User: My target is a KfrA N-terminal DNA-binding domain-containing protein, with this sequence: MSQQIVLLAIKSLVDDNKQPTLALVKGRLSSRQPMPLVIEAINAFKRDPSIIEGLTPAEPTVVASTNTLSLEKRVAELESQVAFLLKRVTQLEANH

My starting design is a 75-residue minibinder: SIDEMIERRLRRQFNRIARQAERLAAEMGNDKYARSIEIIEAEFEMWIARKDFENADTVVEIMQELLEPYQALAA

Here is the predicted structure of the unmutated complex.
Amino acid sequence: MSQQIVLLAIKSLVDDNKQPTLALVKGRLSSRQPMPLVIEAINAFKRDPSIIEGLTPAEPTVVASTNTLSLEKRVAELESQVAFLLKRVTQLEANH
Amino acid sequence: SIDEMIERRLRRQFNRIARQAERLAAEMGNDKYARSIEIIEAEFEMWIARKDFENADTVVEIMQELLEPYQALAA
């Protein structure tokens, strides 16, 4: 049950031509999953990529329904990157 | 540079947590847990090399989450 959720996240990344890395898979999960489970699923995919080909979602992913709004998604991602970096710079300046 | 400062801080955070996880893995004798730590470490270096500090920070969180259940048991 839980591994299928992680495999669906892996499939989402593969469909977007992205590597199914730990950080990207975690970002695609709608619920917190145990990290050993995530790691095992990625390793299983690396050993046999065909395990994602027969997957069907148990329920539709709400985030996936917005795949056609790529421009707004790109802007949000860029804004998040800027906000993260500004936060880190501010923290560094405050320490000195 | 700002990138070097961010990288240095991320490496300090990550290394501290990774050393804790490595010590716990050695105490438990758990090869699977040790293998998981190696995988997380490799991914951290990948994101750092790409200058993707947001994803590198996410990997720090992943290592913390790997460690959390076993820290509760060790207490």

Where does it sit on the target?

Model: Every structure and binding outcome here is computed rather than measured. The binder's second and third helices cover a largely nonpolar patch that includes target L22, A23, L24, M35, P36 and I39. Target Q19, T21, K26 and R32 add polar and charged groups around it.

User: Binder D31, in helix 2, has no steady contact with the target. Estimate whether D31K improves, impairs, or maintains binding.

Model: It likely maintains binding. The lysine makes no steady contact either, which probably explains why reversing the charge matters little. The starting design remains the best design so far.

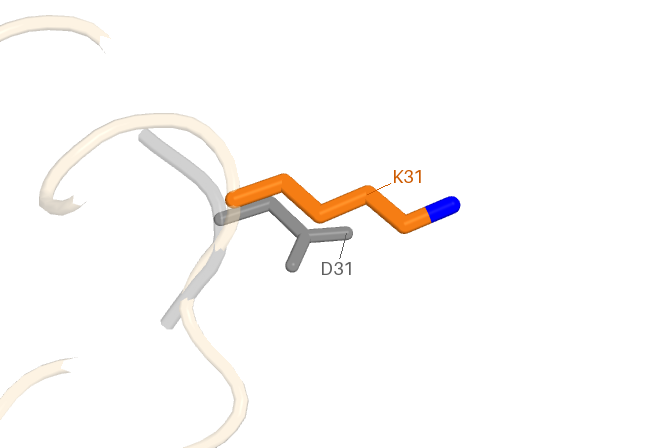
D31K, with the old side chain gray and the new one orange; target residues, blue in close-ups, are too distant to appear here. Only one of the repeated predictions is pictured each time, with dashes for its possible hydrogen bonds; only those that persist from model to model count as bonds in the text.

User: Binder I2 in helix 1 is off the interface, and S36 in helix 2 grazes target I39. Would ordering I2M with S36D give me a better binder?

Model: Yes, a better binder is predicted, and both substitutions carry forward. D36 packs against target I39, while M2 stays off the interface. That suggests S36D matters more, but neither substitution is tested alone.

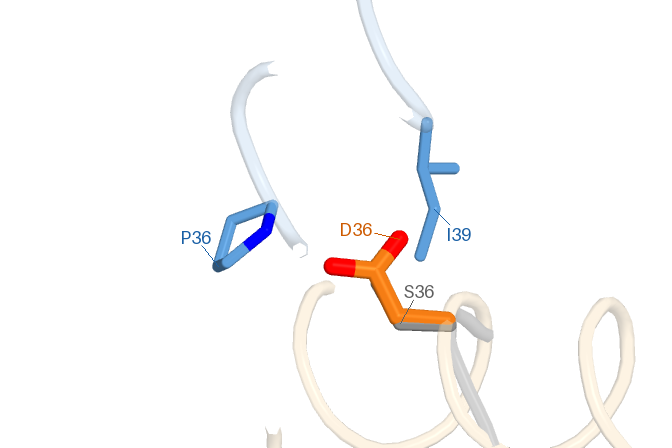
S36D beside target P36 and I39, with the old binder laid onto the new pose.

User: Binder P69, in helix 3, makes no lasting target contact. Will P69Y let the binder engage more strongly?

Model: Yes, more strongly in the predictions, so P69Y joins the best design so far. The tyrosine lies against target P34 and P36, and binder E65 gains contact with target M35. Aromatic rings stack well on prolines, so the gain plausibly comes from extending the nonpolar interface.

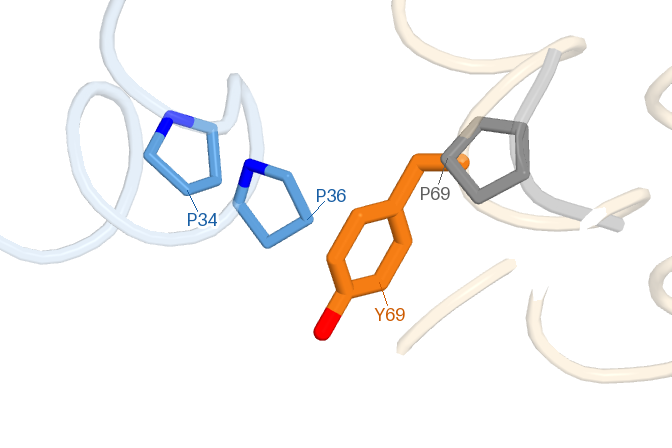
P69Y with target P34 and P36.

User: Binder V59, in helix 3, just brushes target A23. Is the V59F variant stronger or weaker than the best design so far?

Model: It is predicted to be far weaker and is dropped. No reliable bound arrangement emerges, so there are no new contacts to read. A phenyl ring may be too bulky for the space beside target A23.

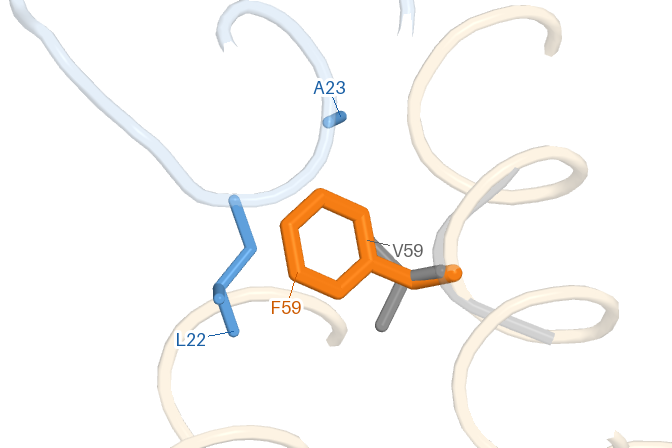
V59F laid onto the earlier pose, near target L22 and A23.

User: Binder E68, in helix 3, forms a salt bridge with target R32. Indicate whether E68Q raises, lowers, or preserves binding.

Model: It preserves predicted binding, and E68 stays. The neutral glutamine loses the bridge and finds no other steady partner. The pair seems dispensable, perhaps because water competes for charges at the edge of an interface.

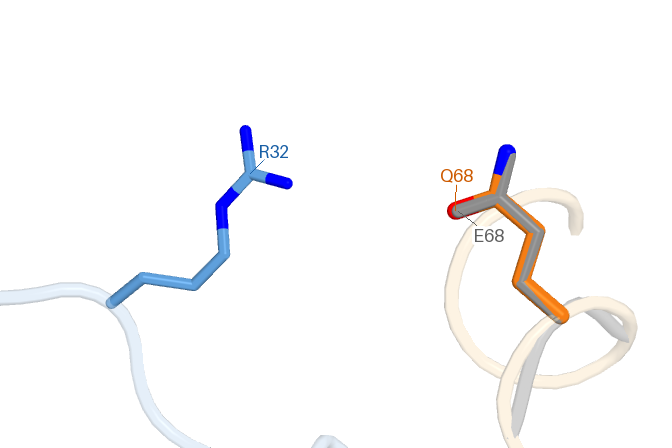
E68Q with target R32.

User: Binder E43, in helix 2, rests on target T21 and L22 and hydrogen-bonds to the backbone of L22 and A23. If we swap in E43L, does the binder hold on any differently?

Model: Yes, it is expected to lose much of its hold, with no dependable placement on the target. Leucine's side chain cannot accept hydrogen bonds, so it probably leaves those backbone groups without a partner. E43 is kept.

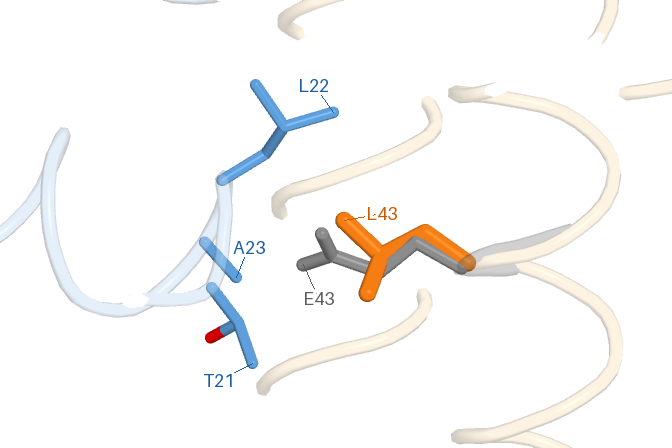
E43L laid onto the earlier pose, with target T21, L22 and A23.

User: Binder E38, also in helix 2, has no steady target partner. What is your estimate for E38P?

Model: It likely maintains binding and is not adopted. The proline makes no target contact, and binder I40 loses its packing against target I39. Proline usually disturbs a helix, and the contacts don't explain why it is tolerated here.

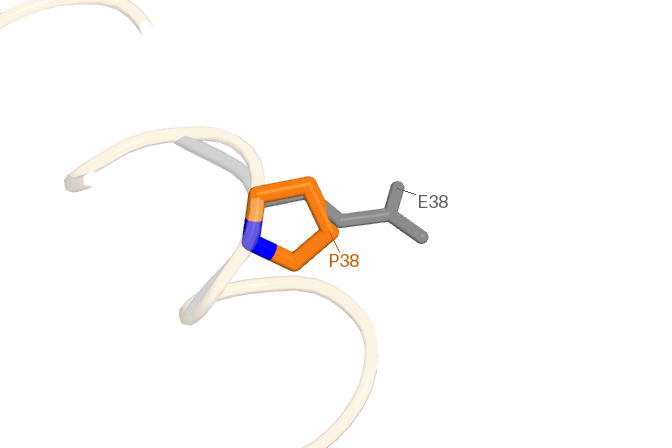
E38P, with the old binder laid onto the new pose and no target residue near enough to draw.

User: Binder K32 in helix 2 now skims target P36 and E40, while I62 in helix 3 nestles against target L22, K26 and M35. Would K32H with I62Y give me a better binder?

Model: No, a far worse one is predicted, and neither substitution is kept. The design has no convincing docked position. Tyrosine could crowd the space that isoleucine fills, but its effect cannot be separated from that of K32H.

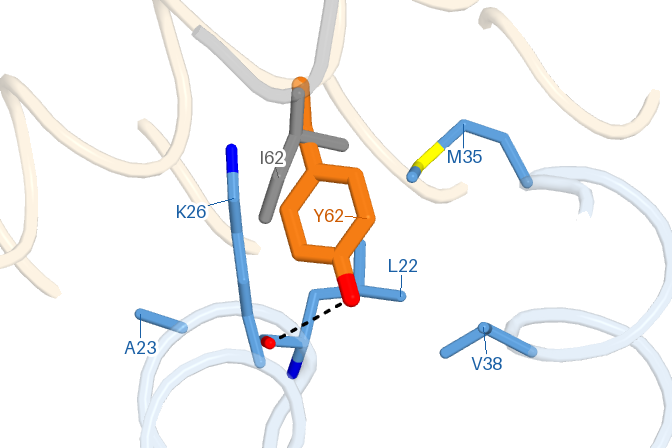
I62Y among target L22, A23, K26, M35 and V38.

User: Back at binder E43, with its hydrogen bonds to the backbone of target L22 and A23, will E43F engage the target more strongly?

Model: No, far less strongly by prediction, with no trustworthy pose, so E43 stays. Phenylalanine offers more nonpolar surface, but that apparently cannot replace the hydrogen bonds.

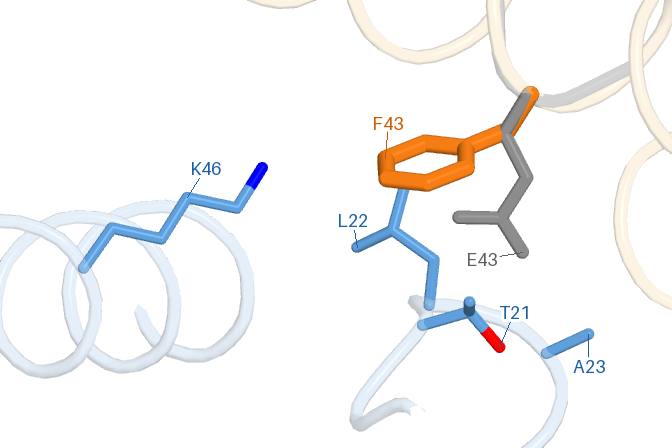
E43F laid onto the earlier pose, with target T21, L22, A23 and K46.

User: Binder L66, in helix 3, packs against target M35 and P36. Is a design combining L66V with E43M, at that backbone-binding glutamate, stronger or weaker?

Model: Far weaker, as modelled, and both are discarded. No clear binding mode appears. Losing the glutamate's hydrogen bonds is a likely cause, though valine, shorter and less suited to helices than leucine, may add to it.

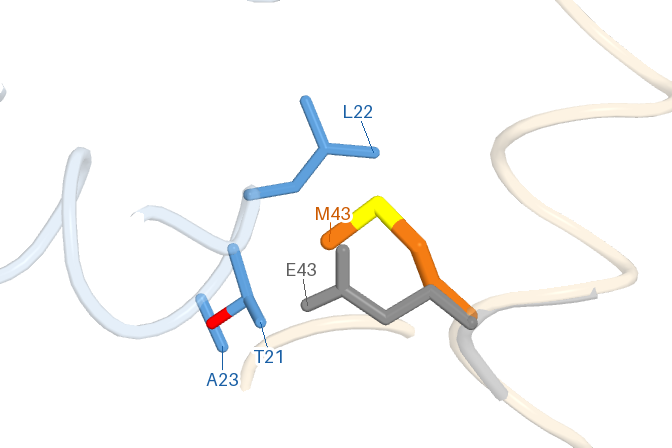
E43M laid onto the earlier pose, beside target T21, L22 and A23.

User: Does L66A alone, trimming the side chain that meets target M35 and P36, raise, lower, or preserve binding?

Model: It preserves computed binding, so L66 remains. Alanine still touches target M35 but no longer reaches P36. Binder Y69 also covers that proline, which may make the longer side chain unnecessary.

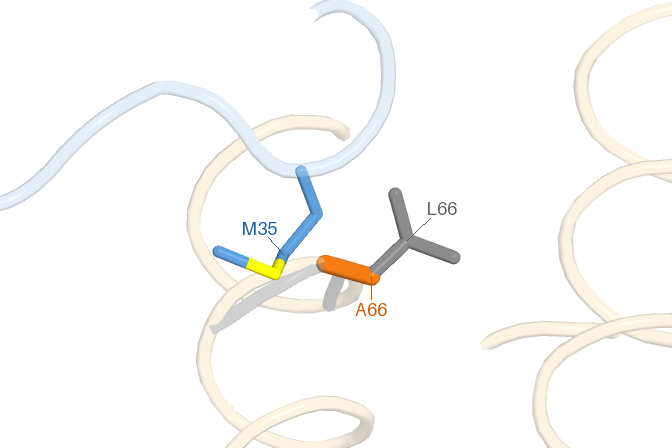
L66A by target M35, with the old binder laid onto the new pose.

User: Binder W47, in helix 2, lies across target T21, A23 and L24, and I62 contacts target L22, K26 and M35. With W47H and I62Q, does the binder hold on differently?

Model: Yes, its predicted hold is far poorer, with no credible pose, and the pair is dropped. Histidine would cover less surface than tryptophan, and glutamine brings polarity into a nonpolar spot. This design alone cannot say which matters.

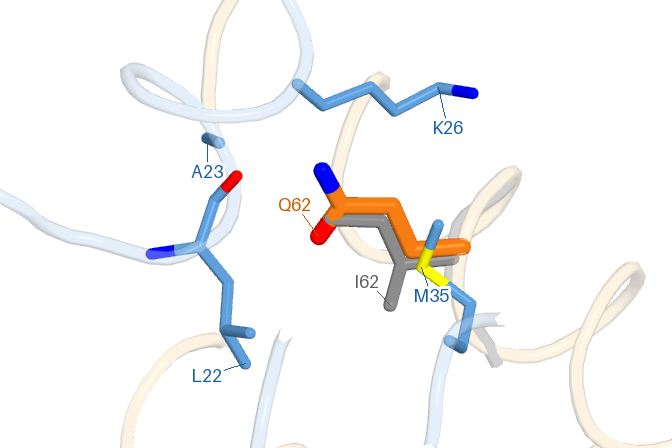
I62Q laid onto the earlier pose, with target L22, A23, K26 and M35.

User: Estimate the effect of E43M by itself, replacing the glutamate that sits on target T21, L22 and A23.

Model: It likely impairs binding, so E43 stays. The binder adopts a different pose, with M43 against target P36, I39 and E40. That shift suggests the glutamate's hydrogen bonds help set the binder's position.

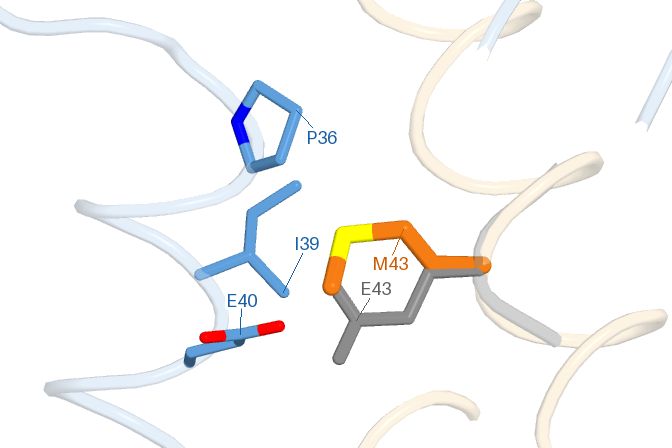
E43M with target P36, I39 and E40, the old binder laid onto the new pose.

User: Binder R50, in helix 2, now only grazes target Q19. Would ordering R50Q give me a better binder?

Model: No, an equivalent one is predicted, and R50 is retained. Glutamine has no steady target contact, so the arginine's light touch probably contributes little.

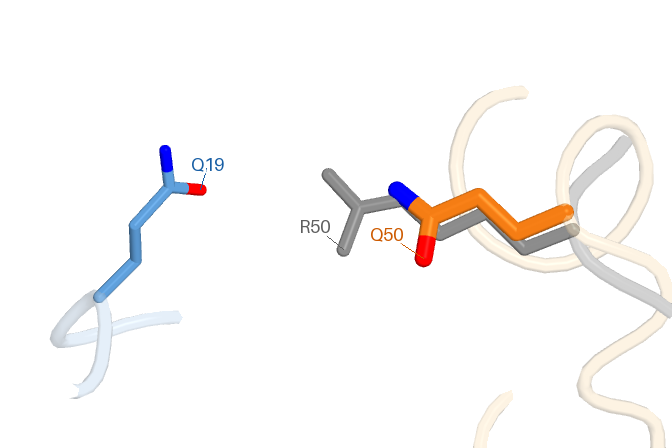
R50Q with target Q19.

User: Binder E65, in helix 3, forms a salt bridge with target K26 and leans on M35. Will E65D engage more strongly?

Model: No, about as strongly in the predictions, so E65 stays. Aspartate pairs with target K26 and R32 but gives up the M35 packing. Keeping the negative charge may be what lets the shorter side chain serve.

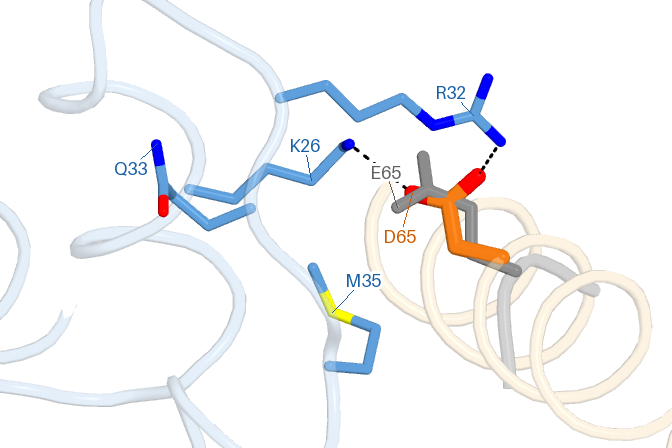
E65D with target K26, R32, Q33 and M35.

User: Take I62Q alone, at the isoleucine touching target L22, K26 and M35. Is that a stronger binder or a weaker one?

Model: Neither; it is predicted to bind equivalently, and I62 stays. Glutamine keeps those contacts and hydrogen-bonds to the backbone of target L22, perhaps offsetting the cost of burying a polar group. Binder I40 gains contact with target M35, while E65 loses it. This points to W47H, alone or in combination, as the trouble in the earlier pair.

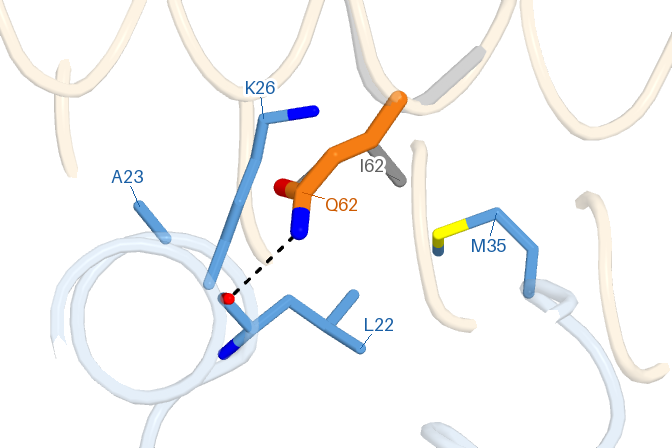
I62Q with target L22, A23, K26 and M35.

User: Binder Y33, in helix 2, has no steady target contact. Does Y33F raise, lower, or preserve binding?

Model: It raises predicted binding and is carried forward. F33 also stays off the target, but binder Y70 now packs against target P36. Removing the hydroxyl may subtly adjust how the binder's helices sit together, though the contacts don't establish that.

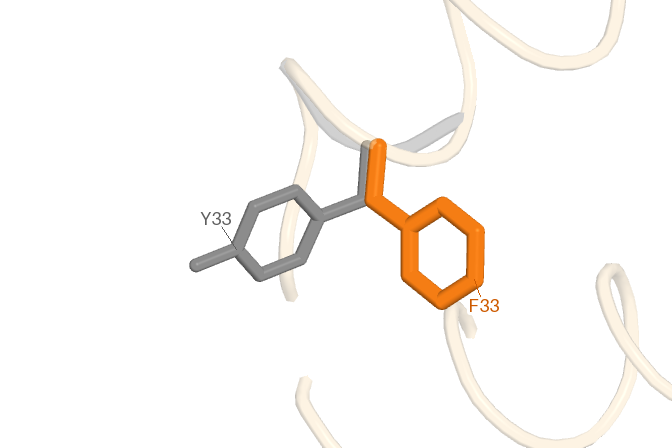
Y33F, with no target residue close enough to draw.

User: Which design is best overall?

Model: The one carrying I2M, Y33F, S36D and P69Y, which has a confidently modelled interface and is predicted to bind far better than the start: SMDEMIERRLRRQFNRIARQAERLAAEMGNDKFARDIEIIEAEFEMWIARKDFENADTVVEIMQELLEYYQALAA

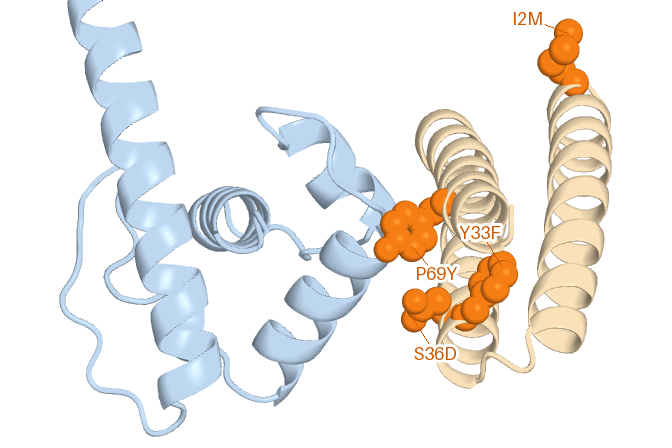
The whole final complex, with the target pale blue, the binder pale orange and the side chains that differ from the start as orange spheres.

User: What does this target want from a binder?

Model: The predictions favor glutamate at binder position 43, hydrogen-bonded to the backbone of target L22 and A23, and probably a large aromatic at 47, across target T21, A23 and L24. Position 62 suits a medium-sized side chain, isoleucine or glutamine, and 65 accepts either acidic residue facing target K26 and R32.

They also favor aromatic cover for target P34 and P36, supplied by binder Y69 with Y70 alongside. Phenylalanine at 33 seems to help indirectly, and D36 against target I39 is worth keeping, though its benefit is seen only together with I2M. Positions 31, 38, 50, 66 and 68 each tolerate the single substitution tried, without gain.

The predictions argue against nonpolar replacements at 43 and a bulky ring at 59. Tyrosine at 62 and histidine at 47 also call for caution, although each appears only in a paired design.